Side-chain changes in a nanobody directed at YunG

The target, YunG from Bradyrhizobium: MSFDPDDVHRALCRAWSLATASQWTASNPAAGQCNVTSLLIHELFGGELLKTPLPAGEHFYNRIGGKRYDFTASQFDAPIDYLDLPASRADAERGATRDELAELRAAFGKRSSRSEG

The starting binder, a 121-residue nanobody: QVQLQESGGGLVQPGGSLRLSCAASGFKFSDYFLSWVRQAPGEGREWVSTINWDGSAIYYADSVEGRFTIARDNVKNTLYLLMDSLKSDDTAVYYCARGDGRGGSGIAGYWGQGTQVTVSS

Structure prediction before any mutation:
């Protein structure tokens, strides 16, 4: 699948569920999804993992082609401060179960039915 | 059940010091990031500081860096905030917070009841 941020975001919104993060609600589907989402995007499109501190801990997102992408920003009710600190896969994996990531990978694949592989 | 109980607040003169504590129970304390957040009268919540599970990563808001120290004791399941060089702008209710996700993912869903810090001349 080529990286089109709008298509990626639409597919993510449809793929997020309670199976991908326990904070999910219909009115805030991105809640709690930053670990699994940043990991999947990194797995599919490469680039870098980034993080910034928040009251919940570390918030994860991506840099792809030199540009920041926080696909789960909609979970927050106000803008956050992005420090763009480097993150490892191990950092992000500590807040995501193997099953949550596998579920998001499967659901995203179905929702991005125009993927090219 | 997750519980967070703050203590140690009080009235202090500018330039003074306080040490806040947050006693935690109902979860495996050493698995989680913990944070201090404050709320002044009529204001939204302001993030103060975050510490990871073993203290190897520590973050401060610019407004408190150099004056406040966050620490955790994983044996006593207690989070601390040592506040030095206090200013009137530090007057707020201070909350201890933990996120729902391990490793700090998402929105912090567990908060204490808060402890009042008042800095006045």
């Amino acid at each position: 699948m080529s990286f089109d941020p709008d298509d990626v975001h639409r597919a993510l919104c449809r793929a997020w569920s309670l199976a991908t993060a326990s904070q999910w609600t219909a009115s805030n589907p991105a809640a709690g999804q930053c670990n699994v989402t940043s990991l999947l995007i990194h797995e599919l499109f490469g680039g870098e993992l980034l993080k910034t501190p928040l009251p919940a801990g570390e918030h994860f997102y991506n840099r792809i082609g030199g540009k920041r992408y926080d696909f789960t920003a909609s979970q927050f009710d106000a803008p956050i401060d992005y420090l763009d600190l480097p993150a490892s896969r191990a950092d992000a994996e500590r807040g995501a179960t193997r099953d949550e990531l596998a579920e998001l990978r499967a659901a995203f694949g179905k929702r991005s039915s125009r993927s090219e592989g | 059940q997750v519980q967070l109980q703050e203590s140690g607040g009080g009235l202090v003169q500018p330039g003074g010091s306080l040490r806040l504590s947050c006693a935690a129970s109902g979860f495996k304390f050493s698995d989680y990031f913990l944070s201090w957040v404050r709320q002044a009268p009529g204001e939204g919540r302001e993030w103060v500081s975050t510490i990871n599970w073993d203290g190897s990563a520590i973050y401060y808001a610019d407004s408190v860096e150099g004056r406040f120290t966050i620490a955790r004791d994983n044996v006593k399941n207690t989070l601390y905030l040592l506040m030095d060089s206090l200013k009137s702008d530090d007057t707020a209710v201070y909350y201890c917070a933990r996120g729902d996700g391990r490793g700090g993912s998402g929105i912090a869903g567990y908060w204490g009841q808060g402890t009042q810090v008042t800095v006045s001349s």

The site on YunG consisted largely of loops, with one stretch, P53 to E58, at its center. The binder's S35, V37, W47 and A108 gathered around target P55, while its F33, T50 and Y59 lay against neighboring residues. Its third complementarity-determining region (CDR3) also reached target Q23, G32 and N35.

All structures and effects on binding described here were computed estimates, not measurements. Residues are numbered sequentially along each chain, not by an antibody scheme. Each step changed the binder, starting from the best design so far, called the template.

The first step was R102→H in CDR3. With this change, binding was expected to decrease sharply relative to the template. The arginine had only grazed target R94 and G95, yet the histidine variant could not be placed reliably on the target. Such slight contacts did not explain so large an effect, and the template was kept.

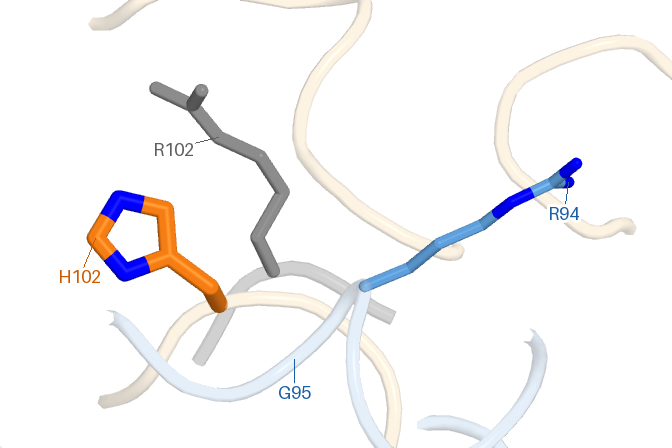
R102→H near target R94 and G95, with the old side chain in gray, the new one in orange and target residues in blue. Here and below, any dashes link polar atoms that lie close in one sampled model; the text follows the consensus of the predictions, so the two can differ.

The next step paired G99→M with G106→H. Relative to the template, this variant probably bound far worse. Both CDR3 glycines had brushed target A56, and G106 also lay near target Q23, G32, Q75 and F76. No dependable complex emerged with the larger residues. There may have been too little room for them, though neither could be blamed alone.

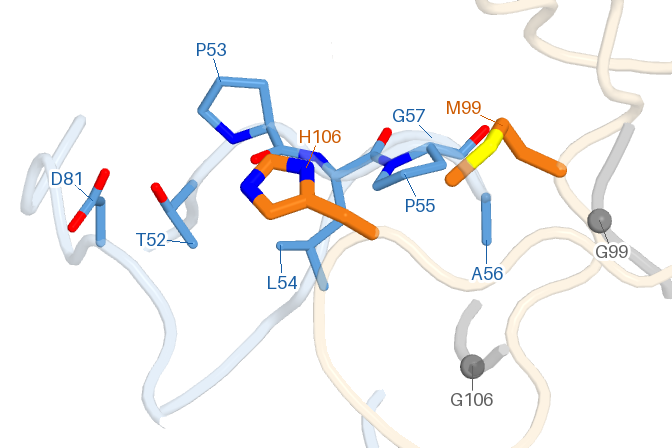
G99→M and G106→H laid onto the template's pose, with target T52 to G57 and D81.

D100→P and G101→M, made together, appeared in the model to leave the binder much worse at binding YunG. D100 had rested against target Q23, whereas G101 had no stable partner. The variant's position on the target was uncertain. Proline restricts the backbone and glycine frees it, so either change could have altered the shape of CDR3.

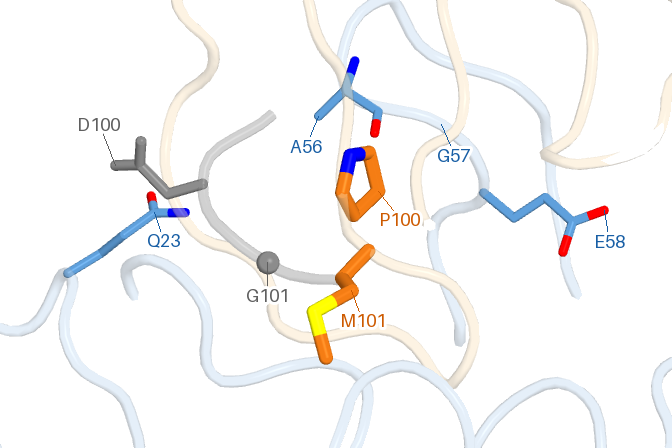
D100→P and G101→M laid onto the template's pose, with target Q23, A56, G57 and E58.

The variant carrying R102→K and G109→A showed a predicted gain in affinity. The lysine kept a light touch on target G95 but not R94, position 109 made no lasting contact before or after, and the backbone of binder I107 lost its hydrogen bond to target Q23. These contacts did not account for the gain, nor could it be assigned to one change. Both entered the template.

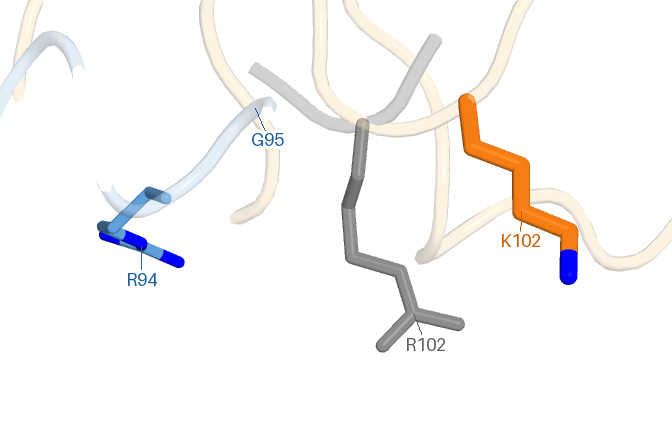
R102→K beside target R94 and G95.

The computed effect of S105→G on binding, judged against the new template, was an improvement. In that template the serine had only skimmed target Q23, G32, C34, N35, A56 and E58. Glycine instead formed a backbone-to-backbone hydrogen bond with target E58. Binder I107 regained its bond to target Q23, although binder Y59 lost one to target K51. Removing the side chain plausibly let the two main chains approach each other. The change was carried forward.

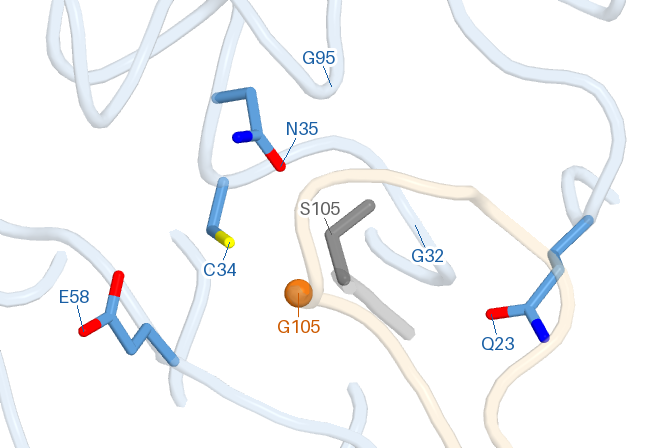
S105→G among target Q23, G32, C34, N35, E58 and G95.

G101→K was predicted to leave the binder better able to bind the target. Where glycine had made no persistent contact, lysine lay against target G95 and formed hydrogen bonds with target N35 and the backbones of G32 and G95. Its long, flexible chain ends in an amino group that can donate several hydrogen bonds, which probably suited this cluster of polar groups. K101 joined the template.

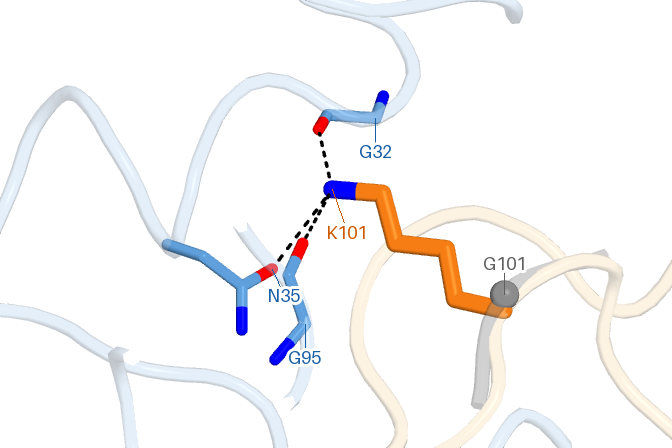
G101→K with target G32, N35 and G95.

Once A108→V was introduced, binding was expected to fall far below that of the template. This CDR3 alanine had fitted against target P55 and A56, but valine held no consistent contact. Elsewhere, binder W47 left target L54, binder D100 no longer rested on target Q23, and binder K101 lost its bond to target G32. New hydrogen bonds to target K51 and A56 evidently did not compensate. The branched side chain may have been too bulky for the space, and alanine was retained.

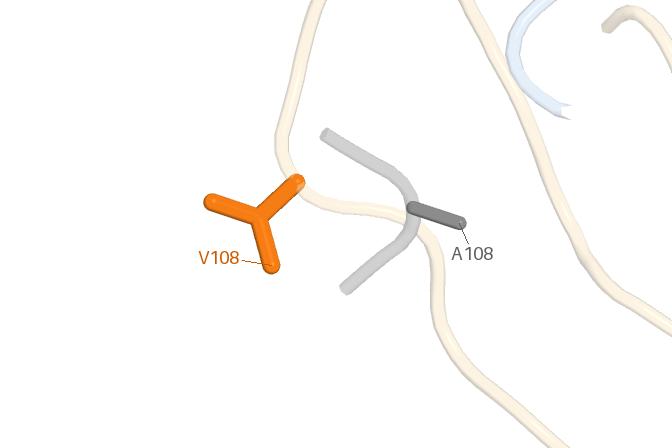
A108→V, with the old binder laid onto the new pose and no target residue near enough to draw.

Relative to the template, K102→T probably bound about the same. Lysine and threonine each made only a glancing contact with target R94, which suggested that neither length nor positive charge was essential at this position. The template kept its lysine.

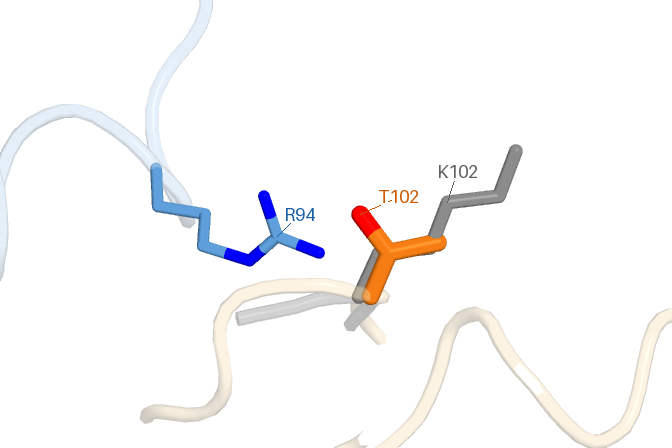
K102→T beside target R94.

In the model, Y59→F with K102→P appeared to leave the binder far worse at binding. In CDR2, phenylalanine preserved the tyrosine's packing against target P53, E58 and L85 but lacked the hydroxyl that had bonded to E58. Proline at 102 grazed target G95 in place of R94, and binder W47 lost contact with target L54. The missing hydrogen bond, a stiffer CDR3, or both could have been responsible.

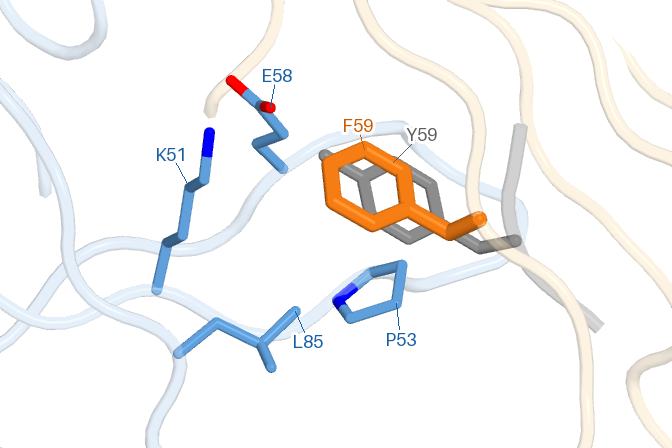
Y59→F with target K51, P53, E58 and L85.

The variant combining G99→E and G105→S showed a large predicted loss in affinity. G99 had sat lightly against target P55 and A56, and G105 had bonded to the backbone of target E58. Afterward, no trustworthy arrangement of the two proteins was found. Serine had already proved less favorable at 105, and glutamate may have added unwelcome bulk and charge beside nonpolar residues, but their shares were not separated.

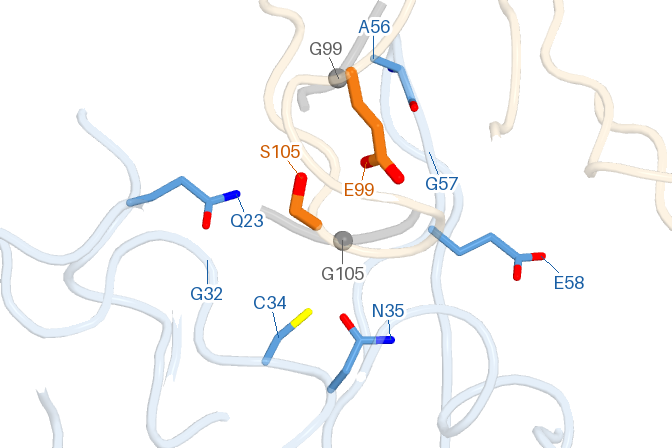
G99→E and G105→S with target Q23, G32, C34, N35 and A56 to E58.

The modelled effect of S35→R with D100→E was a steep reduction in binding. S35, in CDR1, had touched target P55 and bonded to its backbone, while D100 had both packed against and bonded to target Q23. The variant could not be positioned with confidence. Both changes lengthened a side chain already in contact with the target, so either might have caused crowding.

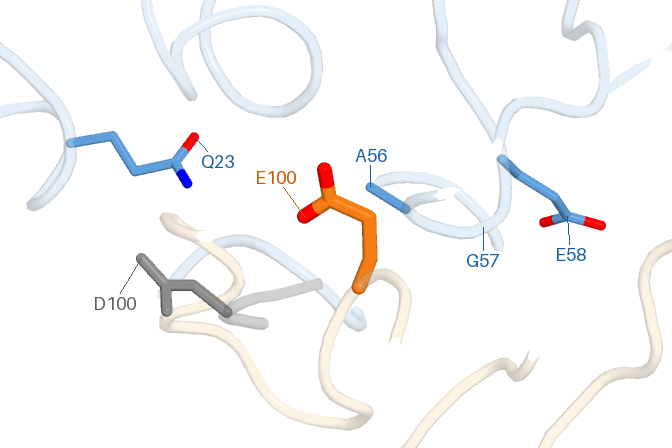
D100→E laid onto the template's pose, with target Q23, A56, G57 and E58.

G105→D together with A108→I was predicted to leave the binder much less able to bind. Aspartate gave up the backbone bond to target E58, packed against target G32, C34 and Q75, and formed hydrogen bonds with target H59, Q75 and the C34 backbone. Binder G104 took over the bond to E58. Isoleucine still met target P55 and A56, but binder S35 and V37 lost their packing on P55, as did binder W47 on target L54. The new polar contacts apparently could not make up for a looser fit around the proline.

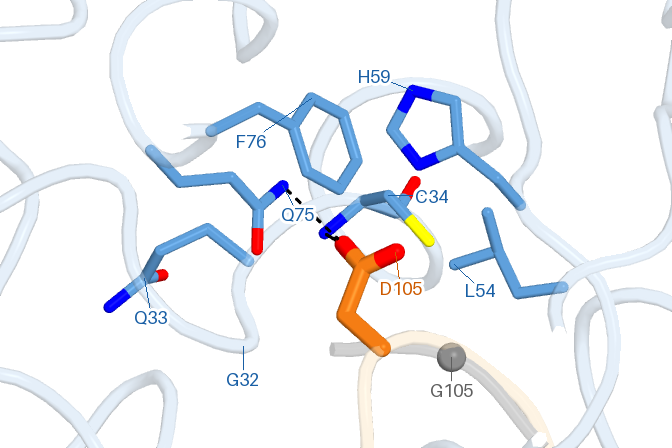
G105→D among target G32, C34, H59, Q75 and their neighbors.

With F33→S in CDR1, binding was expected to decrease relative to the template. The phenylalanine ring had covered target G57 and E58, whereas serine scarcely reached target A56 and G57. Binder T50 also lost its packing against G57. A glycine leaves the target's backbone exposed, and a broad ring probably covered that surface better than a small polar group could.

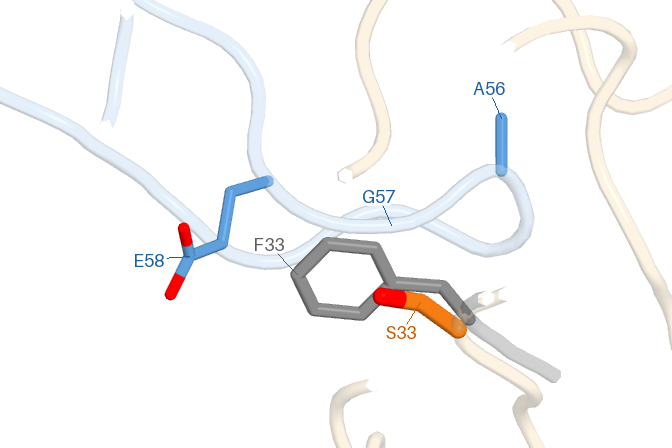
F33→S beside target A56, G57 and E58.

Relative to the template, S35→D probably bound far worse. Aspartate still touched target P55, but its hydrogen bond went to the backbone of target A56 instead. Binder V37 lost contact with P55, and binder W47 and T50 lost their packing and hydrogen bond, respectively, with target L54. A new bond appeared between the backbone of binder S30 and target R94. The larger, charged group seemed to have unseated the central target loop.

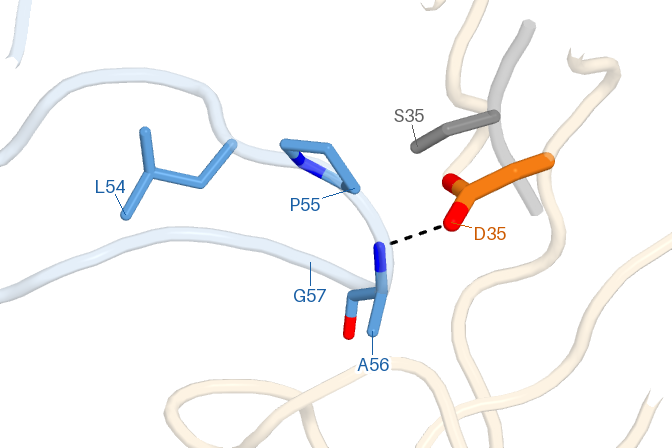
S35→D against target L54, P55, A56 and G57.

D100→N with G105→A appeared in the model to leave the binder much poorer at binding. Asparagine moved from target Q23 to pack against and bond with target A56, while alanine exchanged the backbone bond to target E58 for one to Q23. Binder K101 lost its bonds to target G32 and N35, and binder W47 left target L54, although contacts with target K51 and F76 were gained. Two modest changes seemed between them to have rearranged CDR3.

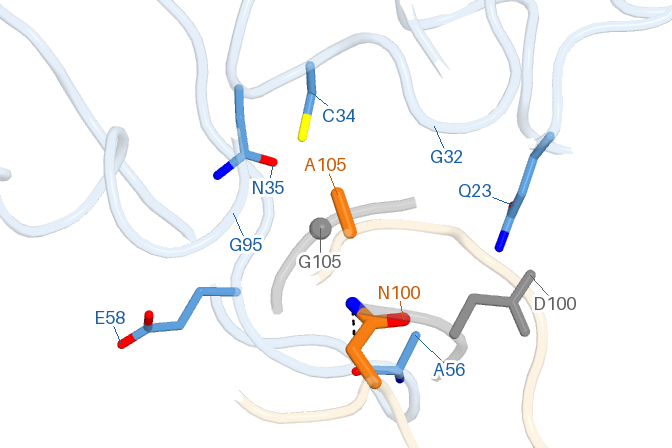
D100→N and G105→A with target Q23, G32, N35, A56, E58 and nearby residues.

The variant with W53→P and K101→G showed a predicted loss in affinity. W53, in CDR2, had leaned on target R94, and K101 had bonded to target G32, N35 and G95. Neither replacement kept a stable contact. The result agreed with the earlier benefit of lysine at 101, but left the tryptophan's own contribution unknown.

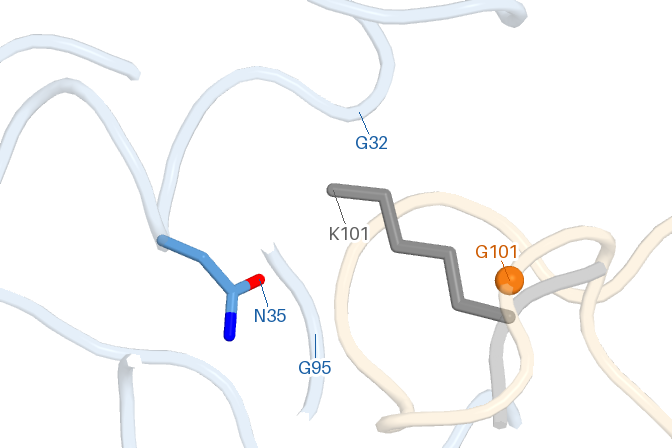
K101→G with target G32, N35 and G95.

The best design overall carried G101→K, R102→K, S105→G and G109→A. It was predicted to bind far better than the start, and its interface was modelled with confidence.

Its sequence was: QVQLQESGGGLVQPGGSLRLSCAASGFKFSDYFLSWVRQAPGEGREWVSTINWDGSAIYYADSVEGRFTIARDNVKNTLYLLMDSLKSDDTAVYYCARGDKKGGGGIAAYWGQGTQVTVSS

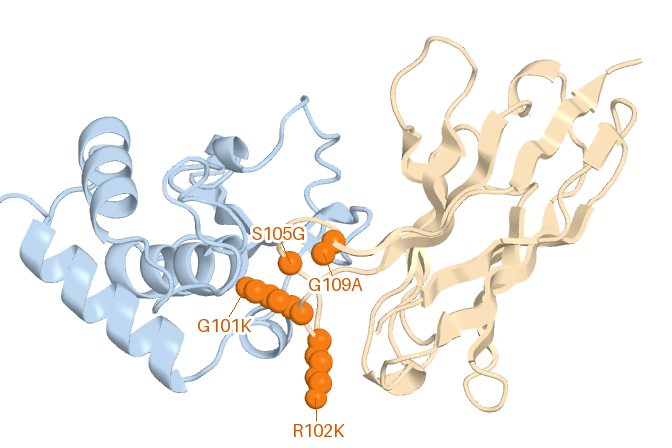
The whole final complex, with YunG in pale blue, the binder in pale orange and the side chains that differ from the start as orange spheres.

Taken together, the predictions favored a close fit around target P53 to E58. Small residues at binder positions 35 and 108, serine and alanine, met target P55 alongside the hydrophobic framework residues V37, W47 and W111, while binder T50 bonded to the backbone of target L54. An aromatic ring was preferred to serine at 33, and the favored design kept a tyrosine at 59 that bonded to target E58.

In CDR3, the predictions favored lysine at 101 to reach target G32, N35 and G95, and glycine at 105 to meet the backbone of target E58, with D100 and I107 engaging target Q23. Position 102 accepted lysine or threonine, but histidine fared badly. Replacing binder G99, D100 or G106 was disfavored, though only in paired changes. The clearest thing to avoid was added bulk or charge around target P55, where predicted binding fell even when new hydrogen bonds formed elsewhere.